# Mutating a minibinder against a DUF930 domain-containing protein

Target, a DUF930 domain-containing protein from Hyphomicrobiales: MIALSLLAPSLVPRSFADDARTRASLQRLDLQMRLEQVCDLEAMERIGHETSLYRPDRAKSDVISHPKHLGDILSASGAAFRSGGRWYALSFICKASADHLKVLTFDYRIGDVIPEAKWTDYGLWR

Starting binder: MKKKLSSDDVLYPMLSGLNFPGDPDSLKTPEGIVYYVEETDTYLLVKWRDSDGREHEKKYKLAPKQ

Predicted starting complex, target first:
């Protein structure tokens, strides 16, 4: 009996946060830092998947302003992501599981490109 | 002498942006070149130099050991 390889797509990890190596790294972090990192990963995956314009290779929740931690929810109104050598303003609300290893909900809004003149003040780089 | 780096020591804080530390032998990451790693019971400190030569550092708070 030949099982169709159609089962293989269901075996592929859905995101970086689902990868075993990623989970091991996240588990080394305290819960607050873990929430920030798992949400940043989700931001990149969602933006890259849901837009044709952006290919994020970095996201940071703590750029223009500090994110707010509300239990398992990270509210980041001053985040940013890098795509194509430019940084873009980003706001998101991210809810994770209690162990902060999996994102349950993620809502975001992409803002304007961040002028290169501001990168040093925001801790950004090319 | 710099500490010898492993993929586990720099792996995920550097990957929070997308980077698997895919080649630990190079010390090179999409963020730049990691040149210092310090791990204690409470934090992992990573220092790297970006492609413009600017130095950066980040301290990642670690979960308490069991």

Every structure and binding effect described here was predicted by computation, not measured.

## M14F

In the starting design, the first lead, loop residue M14 hydrogen-bonded through its backbone to target R58. Changing it to phenylalanine left the predicted grip about as it was. The binder shifted and F14 found no lasting contact, so that bond seemed dispensable.

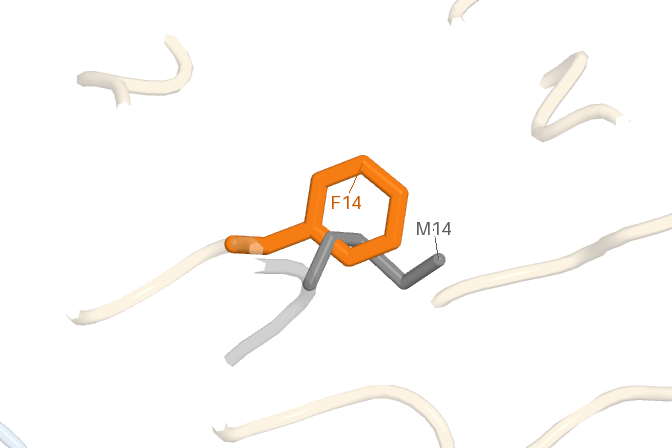
M14F, with the old binder overlaid on the new pose, the old side chain gray and the new one orange; target residues, blue elsewhere, are too distant to appear. Dashes in these pictures mark polar contacts in a single prediction; the text follows the consensus of the predictions, so the two can differ.

## Y60S+L62V

Y60, on the binder's fourth strand, lay against target L29 and M33, and nearby L62 against target R28. The double mutant was predicted to stick far worse than the current lead. It had no reliable pose. Shrinking both side chains probably removed important nonpolar packing, though their effects could not be separated.

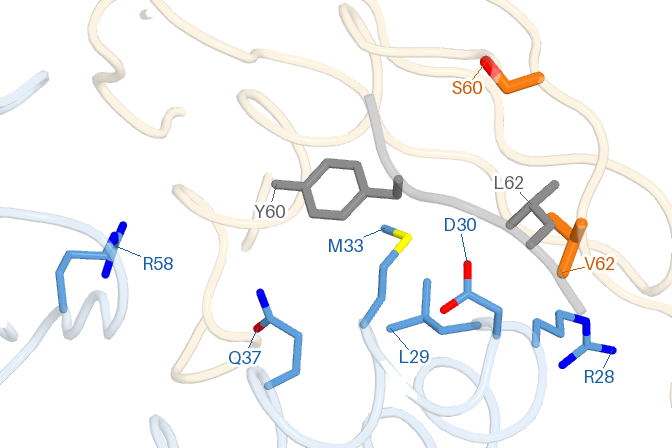
Y60S+L62V near target R28, L29 and M33.

## E31Y

Loop residue E31 rested on target R58 and W125, forming a salt bridge with the first and a hydrogen bond with the second. E31Y looked like neither a better nor a worse binder in the model. In a shifted pose, tyrosine touched both residues and hydrogen-bonded to R58, perhaps compensating for the lost charge.

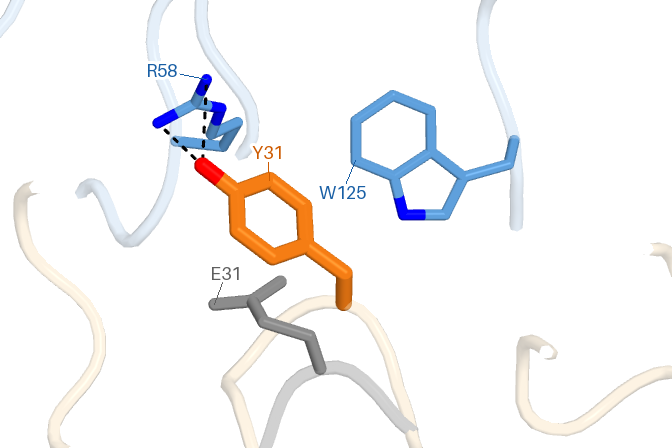
E31Y with target R58 and W125, the old binder overlaid on the new pose.

## L18I

L18, in a binder loop, had no persistent target contact. For complex formation, L18I made no appreciable computed difference. Isoleucine reached target L41 and binder P13 met target T22 and S25, but the loss of M14's hydrogen bond may have offset these additions.

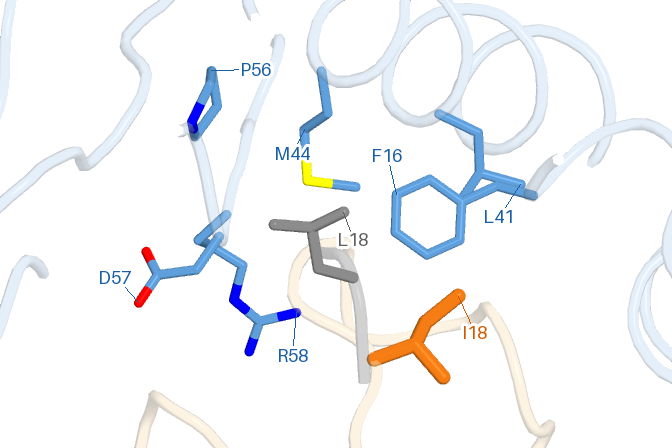
L18I near target L41 and M44.

## L11F

Binder loop residue L11 leaned on target S25. With phenylalanine there, the predicted hold stayed much the same. The ring lay on target R28 instead, apparently an even trade, and M14's bond again disappeared.

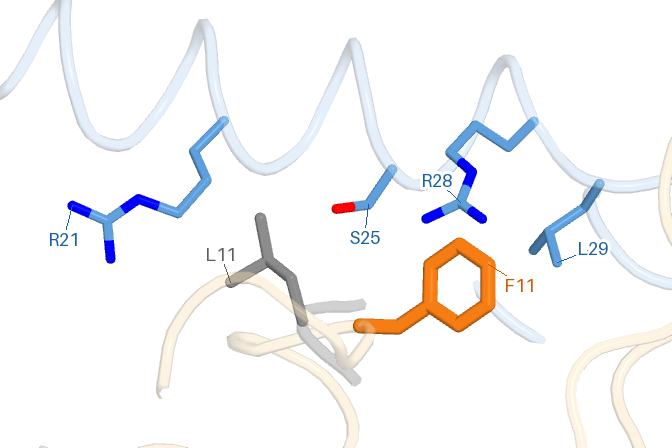
L11F near target S25 and R28.

## A63L

Binder A63, just beyond the fourth strand, shared a backbone hydrogen bond with target R28. The binder bearing A63L was expected to stick about as well as the current lead. The pose moved, but the bond survived and leucine added contact with target D30. The backbone probably mattered more here than the side chain.

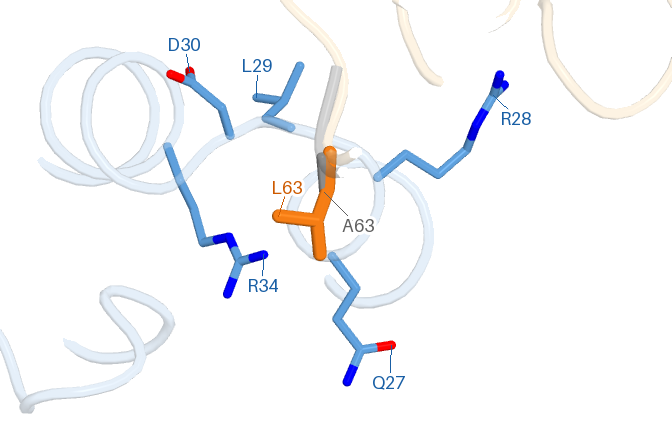
A63L near target R28 and D30.

## D8P+L62S

Binder loop residue D8 had no regular partner, while L62 rested on target R28. This mutant looked like a far worse binder in the prediction, and no dependable pose emerged. Losing leucine's nonpolar bulk was a plausible cause, but proline could also have distorted its own loop.

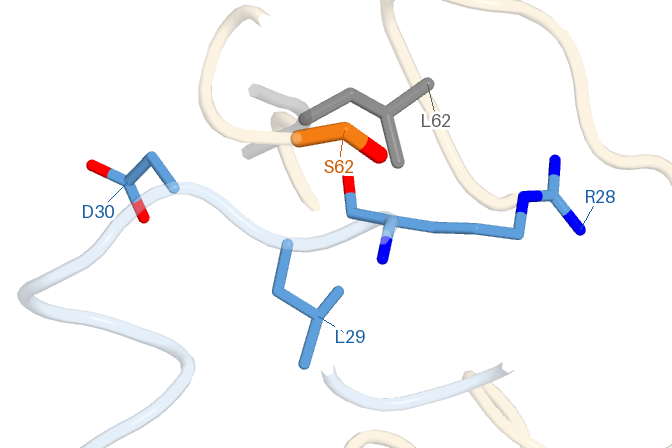
L62S near target R28, L29 and D30, the mutant overlaid on the earlier pose.

## D9E+F20W

In the binder's loops, D9 only grazed target R28 and F20 had no stable contact. Together, D9E+F20W brought no real change in predicted complex formation. The binder shifted, losing hydrogen bonds from M14 and E31. E9 merely brushed target R21 and W20 stayed unengaged, suggesting that both sat at the margins.

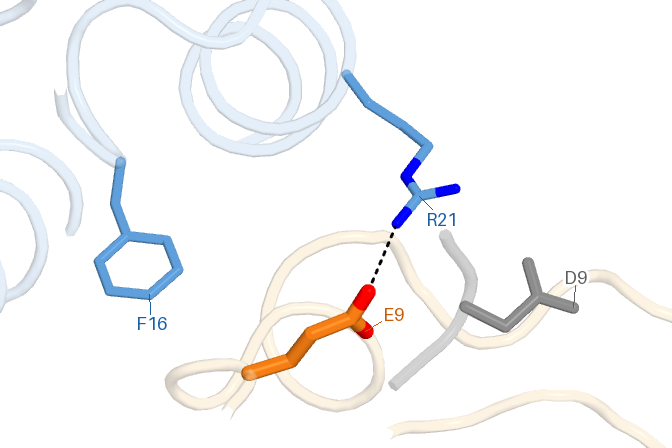
D9E near target F16 and R21, the old binder overlaid on the new pose.

## L62I

Binder L62, which lay against target R28, was now changed alone. Isoleucine loosened the predicted grip and left the pose uncertain. Since these residues are isomers, shape was the likely problem: isoleucine branches next to the backbone, as does the valine tried earlier.

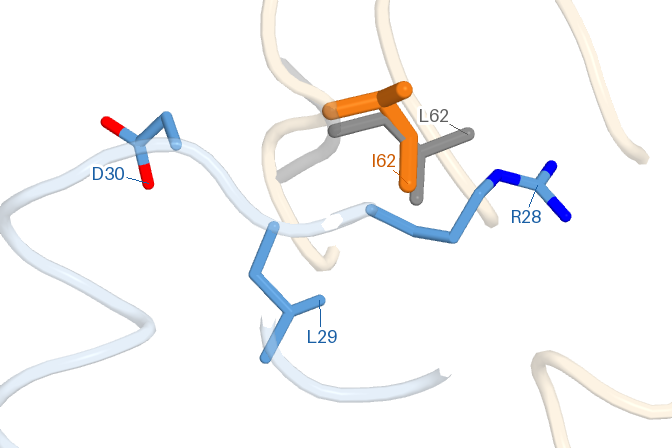
L62I near target R28, L29 and D30.

## E31Q

This mutation removed the charge that paired binder E31 with target R58. The mutant was predicted to stick about as well as the current lead. Glutamine still rested on target R58 and W125; binder P30 gained a backbone hydrogen bond to target R82, while binder H56 left W125. As with tyrosine, the salt bridge appeared optional.

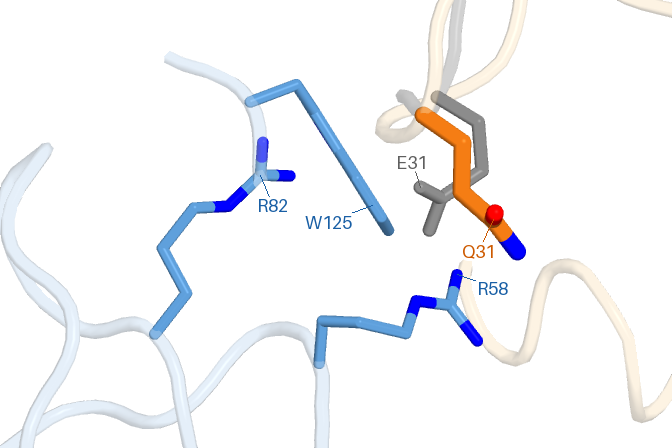
E31Q with target R58, R82 and W125.

## S16A+L62M

Binder loop residue S16 touched target Q37 and hydrogen-bonded to target R58, and L62 contacted target R28. The modelled mutant looked no better or worse than the current lead. In a shifted pose, A16 only skimmed the target, while M62 kept the R28 contact. Methionine, like leucine, is long and unbranched near the backbone, which may explain its acceptance.

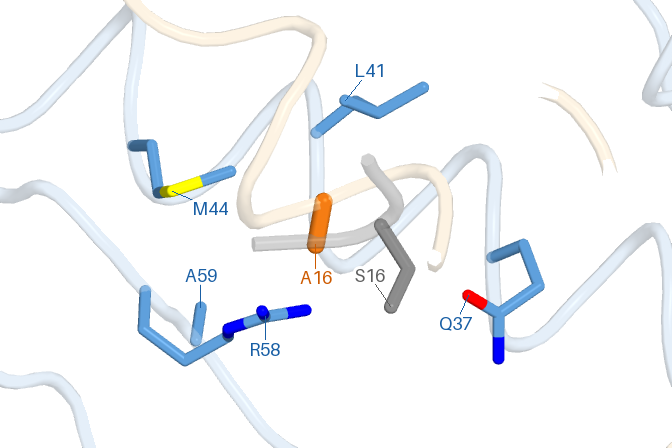
S16A near target Q37, L41, M44 and R58.

## K61P

K61, on the binder's fourth strand, touched target D30 and shared a backbone hydrogen bond with it. K61P brought a gain in predicted complex formation and became the current lead. Proline kept both interactions and added packing on target M33, while binder L11 reached target L29. Its nonpolar ring probably suited the methionine and may have steadied the bonded backbone.

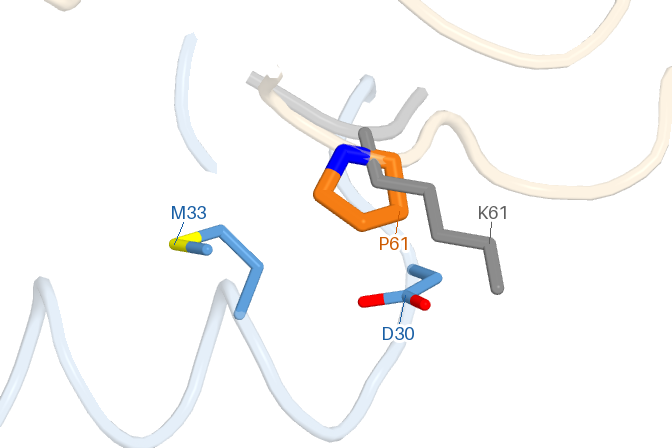
K61P with target D30 and M33.

## K4E+S6A

Neither K4 nor S6, near the binder's N-terminus, held a target contact. Mutating both left the computed grip essentially unchanged. The pose moved and L11 slipped off target L29, but neither new residue engaged, consistent with positions outside the interface.

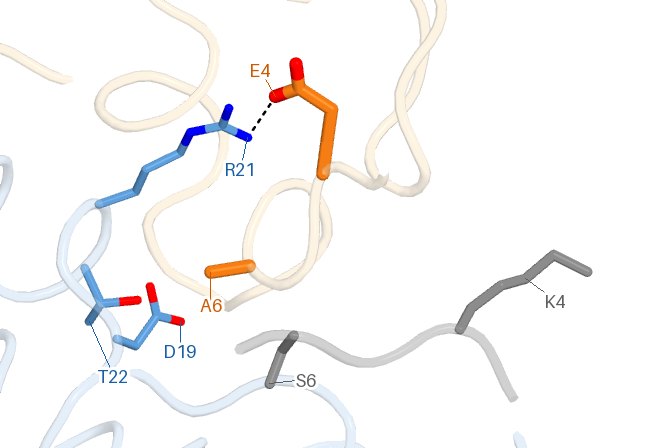
K4E+S6A near target D19, R21 and T22, the old binder overlaid on the new pose.

## P13A+W48F

Binder P13, in a loop, and W48, on the third strand, both lacked consistent target contacts. The mutant was predicted to stick better and became the current lead. F48 packed on target W125, while A13 stayed free. In the shifted pose, binder D8 formed a salt bridge with target R28 and binder D9 touched target R21. A better-fitting ring, a more flexible loop, or both could have been responsible.

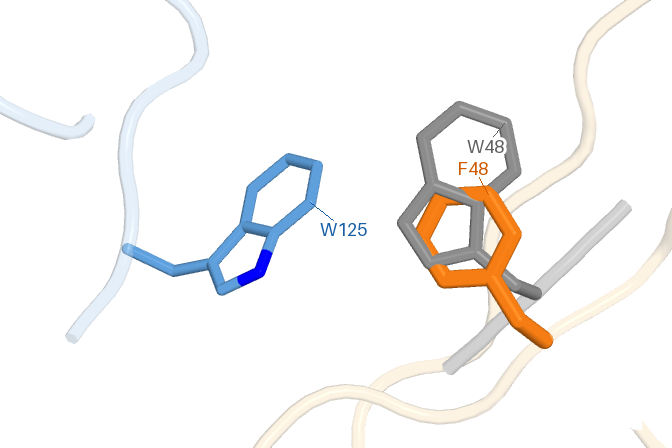
W48F with target W125.

## E31M+P61K

Binder E31 now formed salt bridges with target R58 and K60, and P61 rested on target D30 and M33. The mutant looked like a worse binder in the model. M31 kept its packing without the salt bridges, and K61 lost M33; binder D52 gained a salt bridge to target R126. Undoing the helpful proline probably contributed, though a cost from methionine could not be excluded.

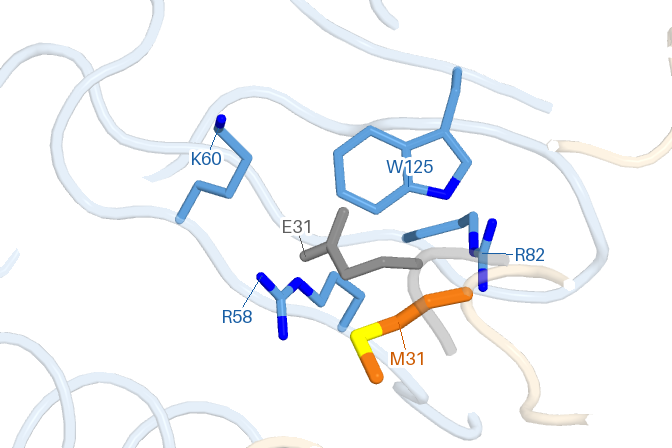
E31M with target R58, K60 and W125.

## G17P

Binder loop residue G17 made no sustained contact. G17P yielded a gain in computed complex formation and was carried forward as the current lead. Proline packed on target M44 and D57. Binder Y12 reached target F16 and D19, and M14 regained its bond to target R58, although L15 left target S25 and E31 stopped packing on target W125. The ring probably both supplied nonpolar surface and stiffened the loop.

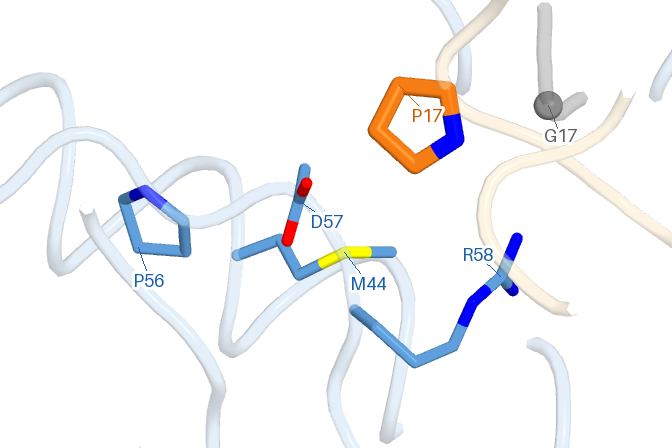
G17P with target M44 and D57.

## D50H

D50, on the binder's third strand, lay against target W125. Histidine greatly loosened the predicted grip. H50 still touched W125, but binder F48 no longer did, and Y12 and M14 lost contacts too, despite new ones elsewhere. The larger ring may have displaced F48, or the acid may have suited nearby target R126; the contacts did not settle this.

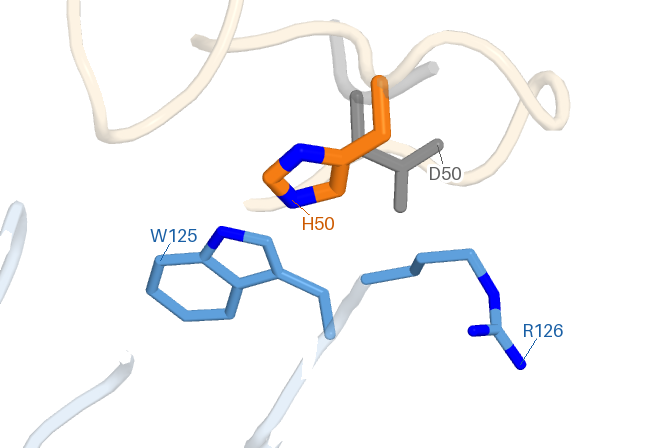
D50H near target W125 and R126.

## L15E+A63G

Binder loop residue L15 rested on target Q37 and hydrogen-bonded through its backbone to target R58; A63 bonded to target R28. The mutant was expected to stick worse than the current lead. G63 kept its bond and E15 still touched Q37, but positions 12, 14 and 15 all lost hydrogen bonds. A charge near target L26 and L29 may have unsettled that loop, though glycine's flexibility could also have contributed.

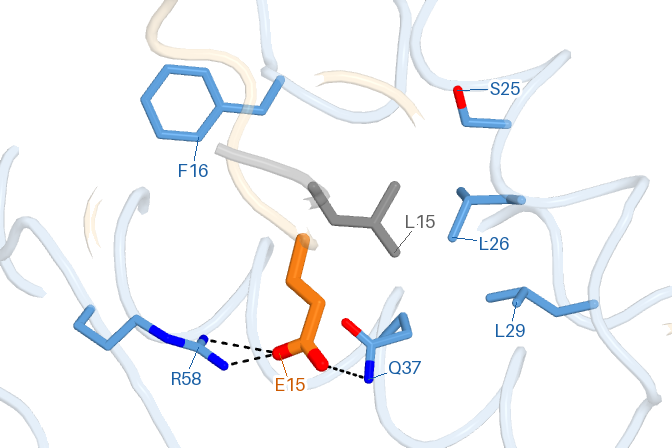
L15E near target L26, L29, Q37 and R58.

## D8E

Binder D8 formed a salt bridge with target R28. D8E looked like an equally good binder in the prediction, so the current lead stayed. Glutamate packed on R28 without the salt bridge, apparently a fair exchange.

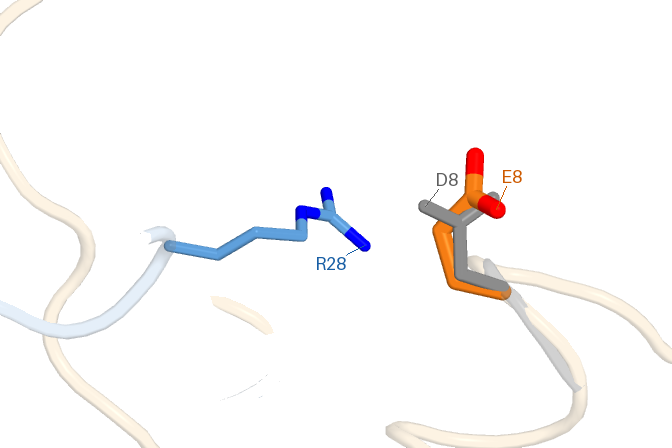
D8E with target R28.

## The final design

The best design combined P13A+W48F, G17P and K61P, and was predicted to bind far better than the start, with a confidently modelled interface.

Final binder: MKKKLSSDDVLYAMLSPLNFPGDPDSLKTPEGIVYYVEETDTYLLVKFRDSDGREHEKKYPLAPKQ

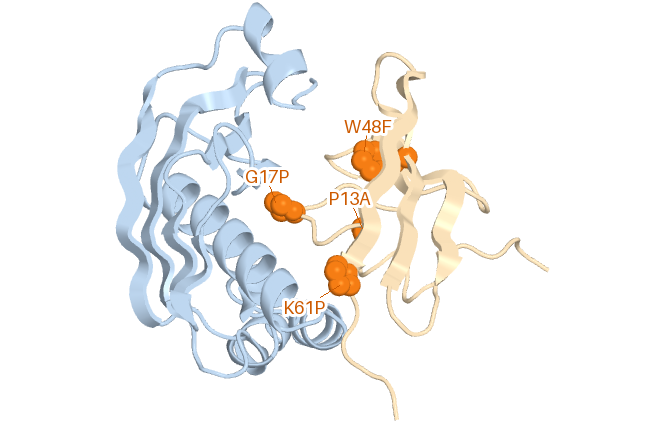
The final complex, with the target pale blue, the binder pale orange and the mutated side chains as orange spheres.

## What the target wanted

The predictions favored binder positions 60 to 63 lying along target R28, L29, D30 and M33: tyrosine retained at 60, proline at 61, leucine or possibly methionine at 62, and backbone hydrogen bonds from 61 and 63. They also favored proline at 17 against target M44, with Y12 and L15 helping to seat that loop. Around target W125, they favored aspartate at 50 and phenylalanine at 48, the latter tested only with P13A.

Binder acids at 8, 9, 31 and 39 paired with target R21, R28, R58 and K60, although the salt bridges at 8 and 31 appeared replaceable. The clearest substitutions to avoid were histidine at 50 and isoleucine at 62. Small residues at 60 or 62, proline at 8, glutamate at 15 and glycine at 63 were also suspect, but each was tested only in a double mutant.